A histidine lies midway along an exposed β-strand of the target, a DUF5615 domain-containing protein from Spirosoma. That strand and the neighboring helices form the site for a 63-residue minibinder. All structures and outcomes here are computed, with binding judged by a model rather than by experiment.

Target sequence: MKLTDFAILADENINPILVNTLRDNGFDVAHINDVGLGNTPDYVILSYAYNQNRIVLTLDDDFGTLIFKNKQPFIGIIRLHPGHLIGNIHIPTLQAILATDIDYQLPFLLIAEKRTDRIHIRYRTYTT

Starting binder: EKNIEIPLTPKTMLRFAKRFLKSIERIKERGLSKGLSDDEIEEFYKEAIELVKYWAKQLAKEQ

Structure prediction before any mutation:
């Protein structure tokens, strides 16, 4: 599958500029606040995304426990790192992900790290 | 596991900055700024312009 085949659920900490940029690139993006799930436990958010056929876009690793220890079902997770920065810092990170030609297998975890001189993308699929 | 490295060269950063600027221009034209005030959109627009200028200058230095 290609990245453009996925609908996206943006976690609460995803800056709206990233969401609007994705929508401008033709993505179906729902933000947590737009679907009334603000202040909701992460396991509910991940369950909602799974039932809506949405991958999760997030800045932090709060979902790791749910998928590795609790083995909660998911379609895909894209994590942008570092996770405590705001504004347009991850526009280059997002552009790099969009330019990457991955044949996505489900379920997947993609971690995109922005460094000063590079973006490092780690892609992994799980056979559970 | 697949690992991909994308160097952030002046050429790459200029390309990304130009795409970001065009995206902001479309967002402004369409009024598609959900979750952002007009002031925030204008601030991102100015930042995108400065990024294009900065990286165009850096790329010129490599010639």
């Amino acid at each position: 599958m290609k990245l453009t085949d996925f609908a996206i659920l943006a976690d609460e900490n995803i800056n709206p500029i990233l969401v609007n940029t994705l929508r401008d690139n033709g993505f179906d993006v729902a933000h947590i606040n737009d679907v009334g799930l603000g202040n909701t436990p992460d396991y509910v958010i991940l369950s909602y995304a799974y039932n809506q056929n949405r991958i999760v876009l997030t800045l932090d690793d709060d979902f790791g426990t749910l998928i590795f220890k609790n083995k909660q079902p998911f379609i895909g997770i894209i994590r942008l790192h570092p996770g405590h920065l705001i504004g347009n810092i991850h526009i280059p990170t997002l552009q790099a992900i969009l330019a990457t030609d991955i044949d996505y297998q489900l379920p997947f975890l993609l971690i995109a790290e922005k460094r000063t001189d590079r973006i490092h993308i780690r892609y992994r699929t799980y056979t559970t | 596991e697949k690992n991909i490295e994308i160097p952030l060269t002046p050429k790459t950063m200029l390309r990304f900055a130009k795409r970001f600027l065009k995206s902001i221009e479309r967002i402004k034209e369409r009024g598609l700024s959900k979750g952002l005030s007009d002031d925030e959109i204008e601030e991102f627009y100015k930042e995108a312009i400065e990024l294009v200028k900065y990286w165009a200058k850096q790329l010129a230095k490599e010639q």

The binder's N-terminal strand pairs with the target's strand from I119 to Y123, on either side of the histidine, H120. Its first helix crosses target P92, Q95 and D24, and its second reaches target I17 and N88. Each round mutates the reference, the best design so far.

In round 1, I4->T + I6->S + S33->A ranks far lower, and the model cannot place the binder reliably. In the reference, binder I4 rests against target I102, and binder I6 against target A96 and I121. Small polar replacements plausibly undermine this hydrophobic support for the paired strands, although no single mutation can be blamed.

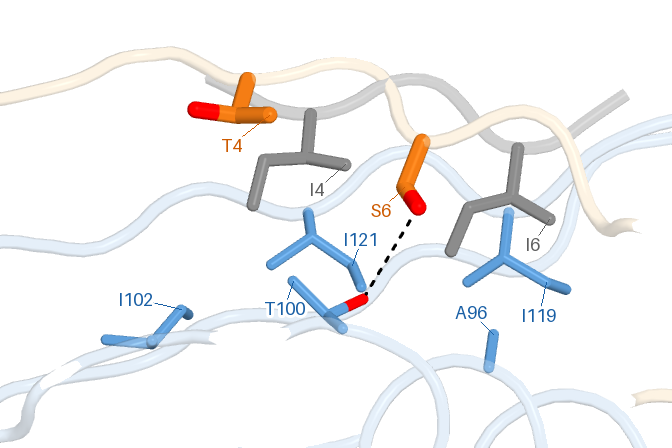
I4->T and I6->S near target A96, I102 and I121, with old side chains gray, new ones orange and target residues blue. Each close-up shows one of several predicted models, with close polar atoms joined by dashes; the text follows the consensus of the predictions, so the two can differ.

Round 2, E1->V + F16->P + S33->G, is predicted to impair binding severely. Valine cannot form the salt bridges that binder E1 makes with target R122 and R124. Proline in the first helix retains contact with target Q95, loses P92 and A96, and may distort the backbone. The glycine, like the serine before it, only grazes target N20.

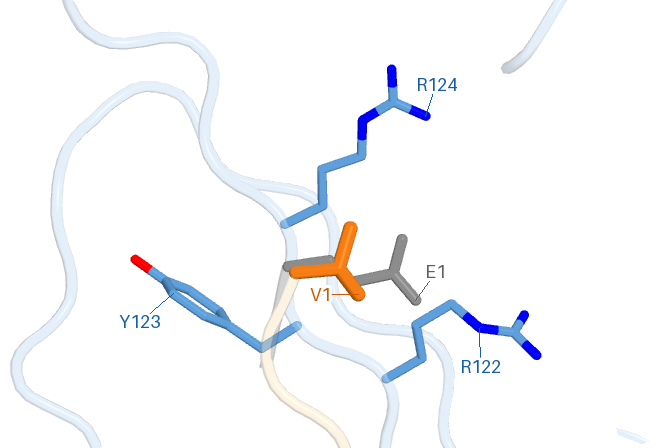
E1->V beside target R122, Y123 and R124.

With L8->H in round 3, the modelled interface deteriorates. Just beyond the binder's strand, histidine keeps the backbone hydrogen bond to target D117, gains one to the backbone of T116 and touches K114. It gives up leucine's contact with target I119, however, and the added polar interaction apparently does not repay that loss.

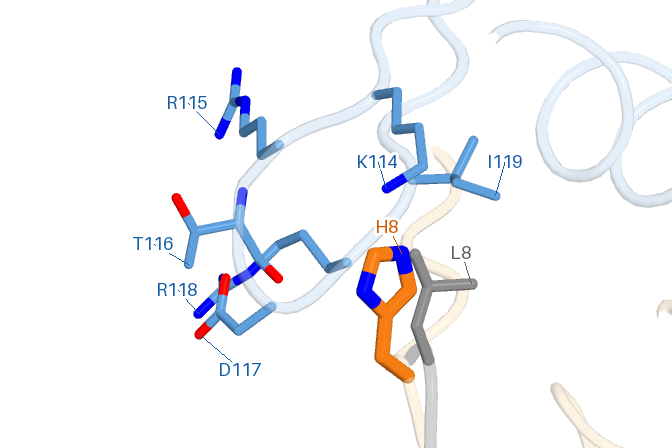
L8->H among target K114, T116, D117, R118 and I119.

A17->W, in round 4, is predicted to improve binding and becomes the reference. The alanine in the binder's first helix has no lasting contact with the target, whereas tryptophan reaches target N88, I91 and P92. Although binder F20 loses touch with target N88, the broad indole ring probably buries surface that the methyl group leaves uncovered.

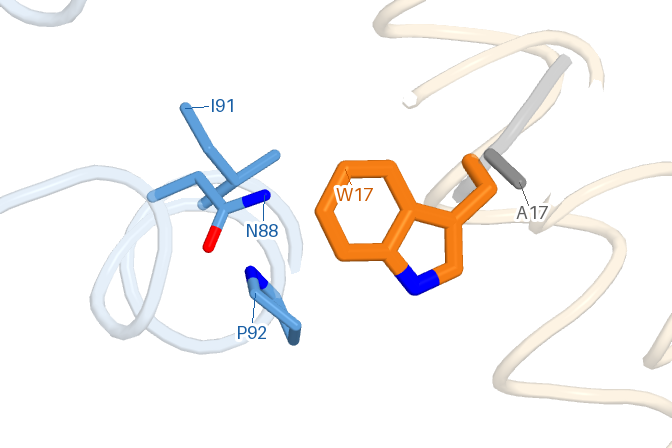
A17->W against target N88, I91 and P92.

Round 5 introduces N3->D, which leaves the ranking essentially unchanged and is not kept. The aspartate on the binder's strand still lies against target H120 but lacks the asparagine's hydrogen bond to it, suggesting that this bond contributes little.

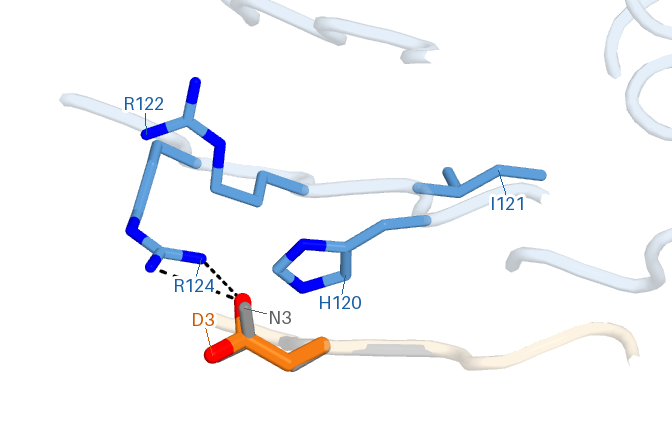
N3->D near target H120 and R122.

The calculation is likewise indifferent to K2->R in round 6, and the reference stands. Arginine preserves both backbone pairing and packing with target Y123. Its extra hydrogen bond, to the backbone of target D101, brings no evident benefit.

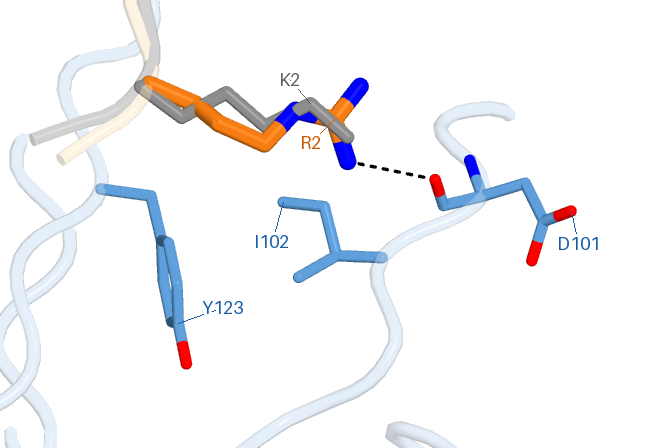
K2->R with target D101, I102 and Y123.

In round 7, I4->E ranks level with the reference and is set aside. Glutamate abandons the packing on target T100 and I102, while the backbone hydrogen bond to target I121 survives. A hydrophobic side chain therefore seems dispensable here, which shifts suspicion for round 1 toward I6->S or the combined changes.

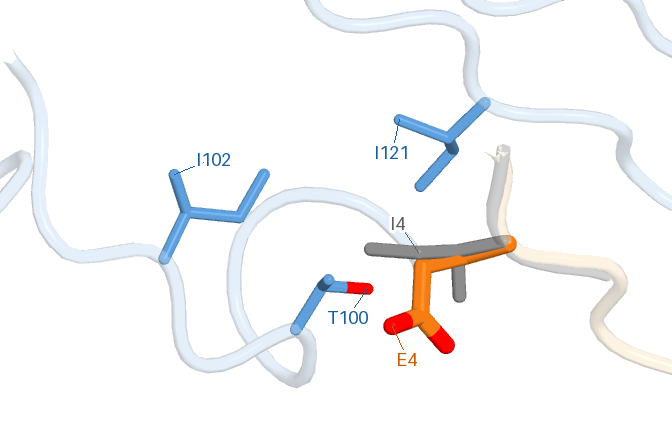
I4->E near target T100, I102 and I121.

Round 8 combines N3->D + L8->H + F44->Y with no net change in predicted binding, so none is carried forward. The aspartate hardly touches the target, and the histidine again trades target I119 for backbone hydrogen bonds. In the second helix, tyrosine keeps phenylalanine's contact with target I17, exchanges N88 for I91 and hydrogen-bonds to N15. Since L8->H alone was disfavored, the tyrosine may be compensating, though the reference has also changed since then.

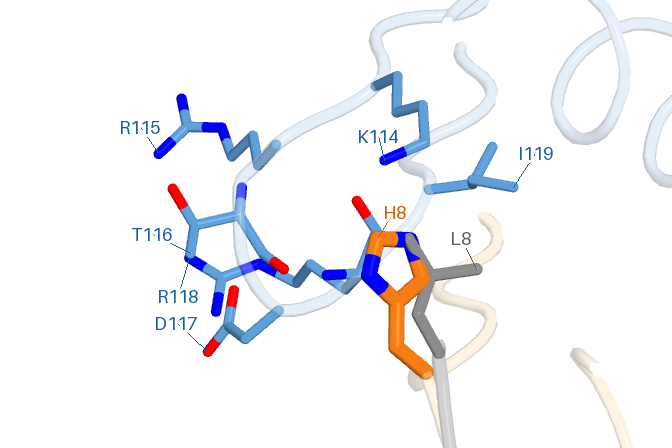
L8->H beside target K114, T116, D117, R118 and I119.

R26->Y is disfavored by the calculation in round 9. Binder R26, in the first helix, both packs against target D24 and forms a salt bridge with it. Tyrosine retains only the packing, so the lost charge pairing is the likely cost.

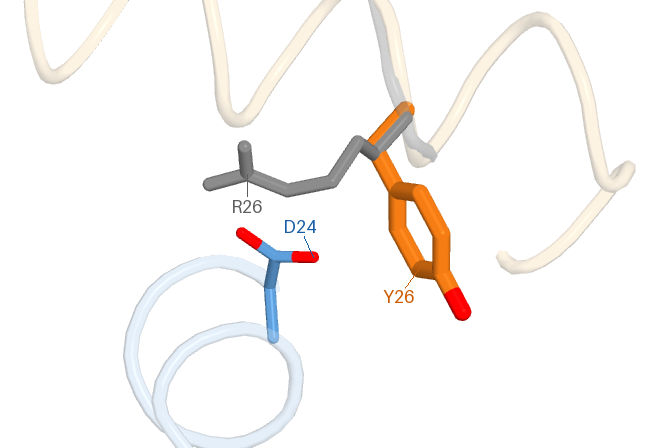
R26->Y facing target D24.

Round 10, E1->Y, ranks lower than the reference. The ring at the binder's N-terminus lies against target R122, Y123 and R124, but the salt bridges to both arginines disappear. Aromatic packing seems a poor substitute for polar interactions on this basic patch.

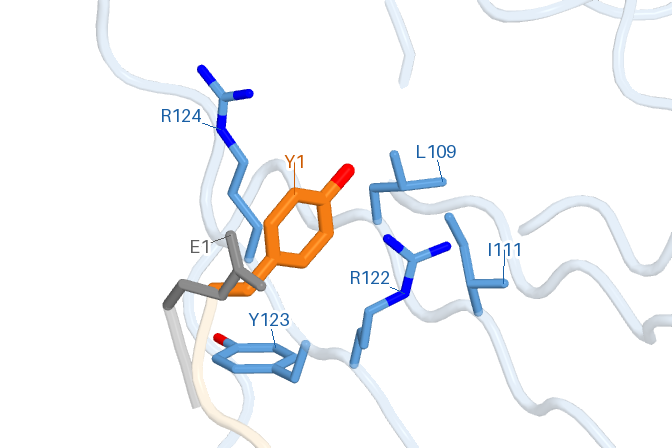
E1->Y against target R122, Y123 and R124.

The modelled interface deteriorates with E5->Y + F16->I + F44->R in round 11. Tyrosine on the strand hydrogen-bonds to target H120 but forfeits glutamate's salt bridge with target R118. Isoleucine, whose β-branching suits helices less well, holds target P92 and Q95 but loses A96. Arginine keeps target I17 and loses N88. Any of these losses could contribute.

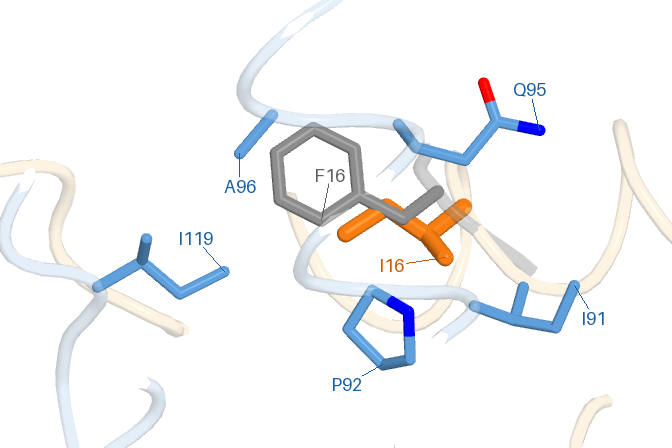
F16->I near target P92, Q95 and A96.

In round 12, E1->Q + F16->L + F44->Y is favored by the calculation, and all three pass into the new reference. Glutamine gives up the salt bridges but stays against target R124 and hydrogen-bonds to the backbone of T125, so a charge is not indispensable here. Leucine, unlike proline or isoleucine, preserves phenylalanine's contacts with target P92, Q95 and A96. Tyrosine again bonds to target N15 while packing on I17 and I91. Its recurrence is suggestive, but the gain belongs to the set as a whole.

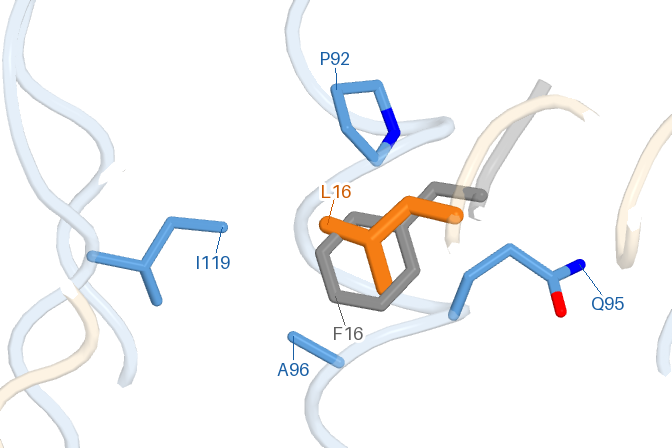
F16->L against target P92, Q95 and A96.

E5->D makes no appreciable difference to the ranking in round 13 and is not adopted. The shorter acid maintains the salt bridge with target R118 and hydrogen-bonds to target H120, though it packs less against the arginine. Either carboxylate appears to serve.

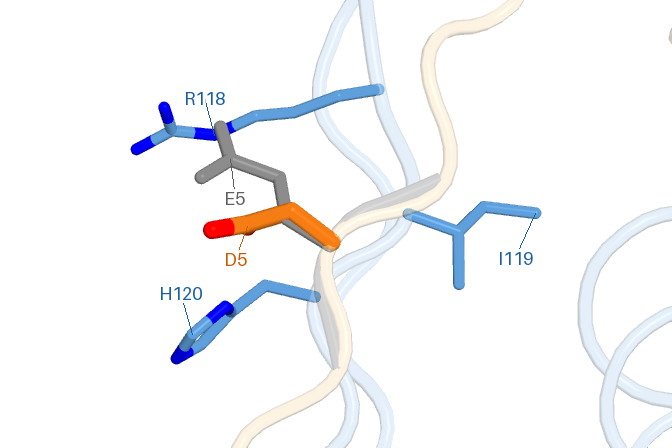
E5->D beside target R118 and H120.

Round 14 tests N3->T, and predicted binding holds steady, leaving the reference in place. Threonine rests on target H120, which the asparagine now only brushes. Binder E5 gains a hydrogen bond to that histidine while binder Q1 loses its bond to target T125, changes that may cancel.

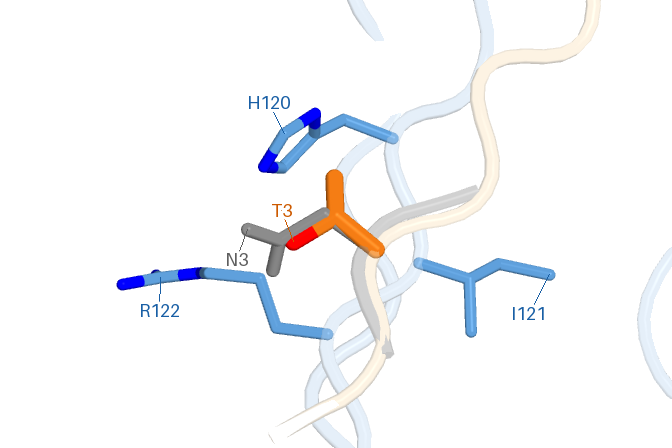
N3->T near target H120, I121 and R122.

With K2->H in round 15, the modelled interface neither improves nor deteriorates, and lysine is retained. Histidine reproduces the backbone bond and packing with target Y123, interactions that all three residues tried here can supply.

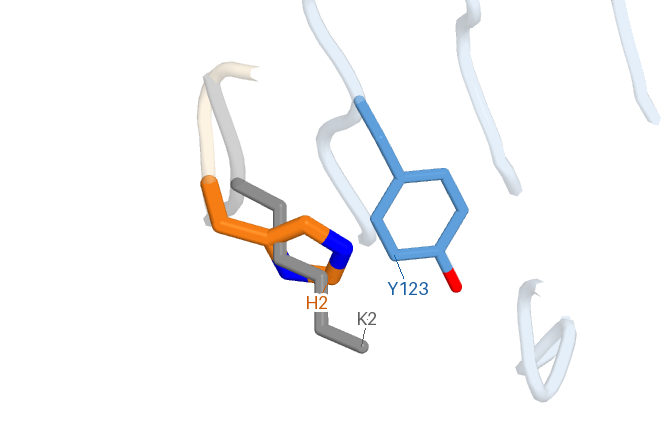
K2->H alongside target Y123.

S33->A, in round 16, ranks about the same and is not taken up. Serine and alanine in this binder loop both make only glancing contact with target N20. The mutation is thus an unlikely cause of the large decline in round 1.

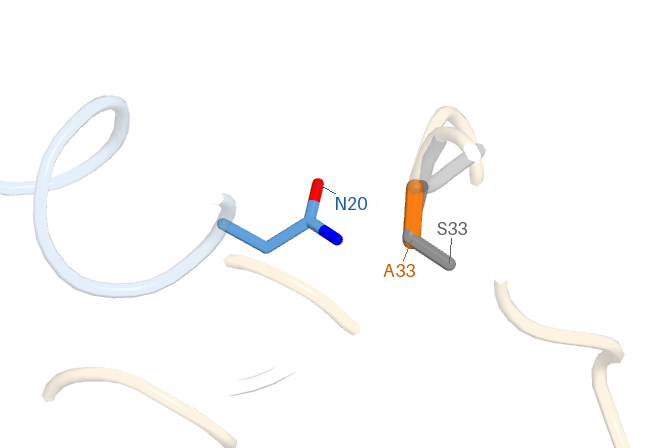
S33->A near target N20.

The best design overall is the reference from round 12, carrying E1->Q + F16->L + A17->W + F44->Y. It ranks far higher than the starting binder, and its interface is predicted with confidence.

Final binder: QKNIEIPLTPKTMLRLWKRFLKSIERIKERGLSKGLSDDEIEEYYKEAIELVKYWAKQLAKEQ

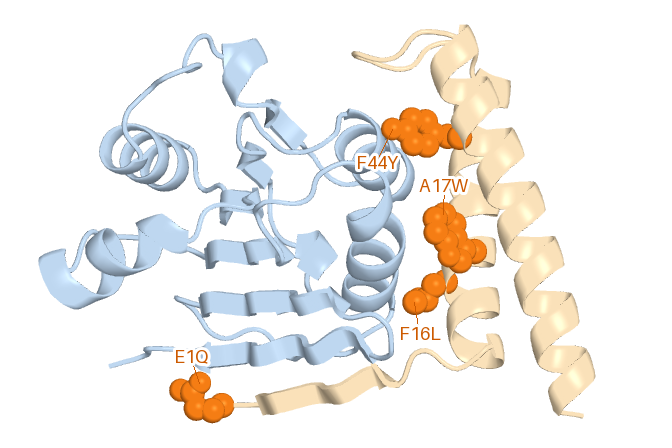
The final complex, with the target pale blue, the binder pale orange and side chains that differ from the start as orange spheres.

The predictions favor a binder that pairs a strand with the target's exposed edge and covers the adjacent helices with large nonpolar side chains. Backbone hydrogen bonds from binder positions 2, 4, 6 and 8 hold the strand, and the side chains at 2, 3 and 4 tolerate the single substitutions tried. Leucine is preferred to histidine at 8, against target I119, and isoleucine is the prudent choice at 6, although it is never varied alone. On the helices, the clearest gain is tryptophan at binder position 17, over target I91 and P92. Leucine at 16 and tyrosine at 44, reaching target A96 and N15 respectively, are supported as part of a combination.

Around these contacts, the calculation favors complementary polar groups: arginine at binder position 26 for target D24, either acid at 5 for target R118, and glutamate or glutamine at 1 near target R124. Tyrosine is best avoided at 1 and 26. Valine at 1, threonine at 4, tyrosine at 5, serine at 6, proline or isoleucine at 16, glycine at 33 and arginine at 44 occur only in disfavored combinations, so their individual costs remain uncertain.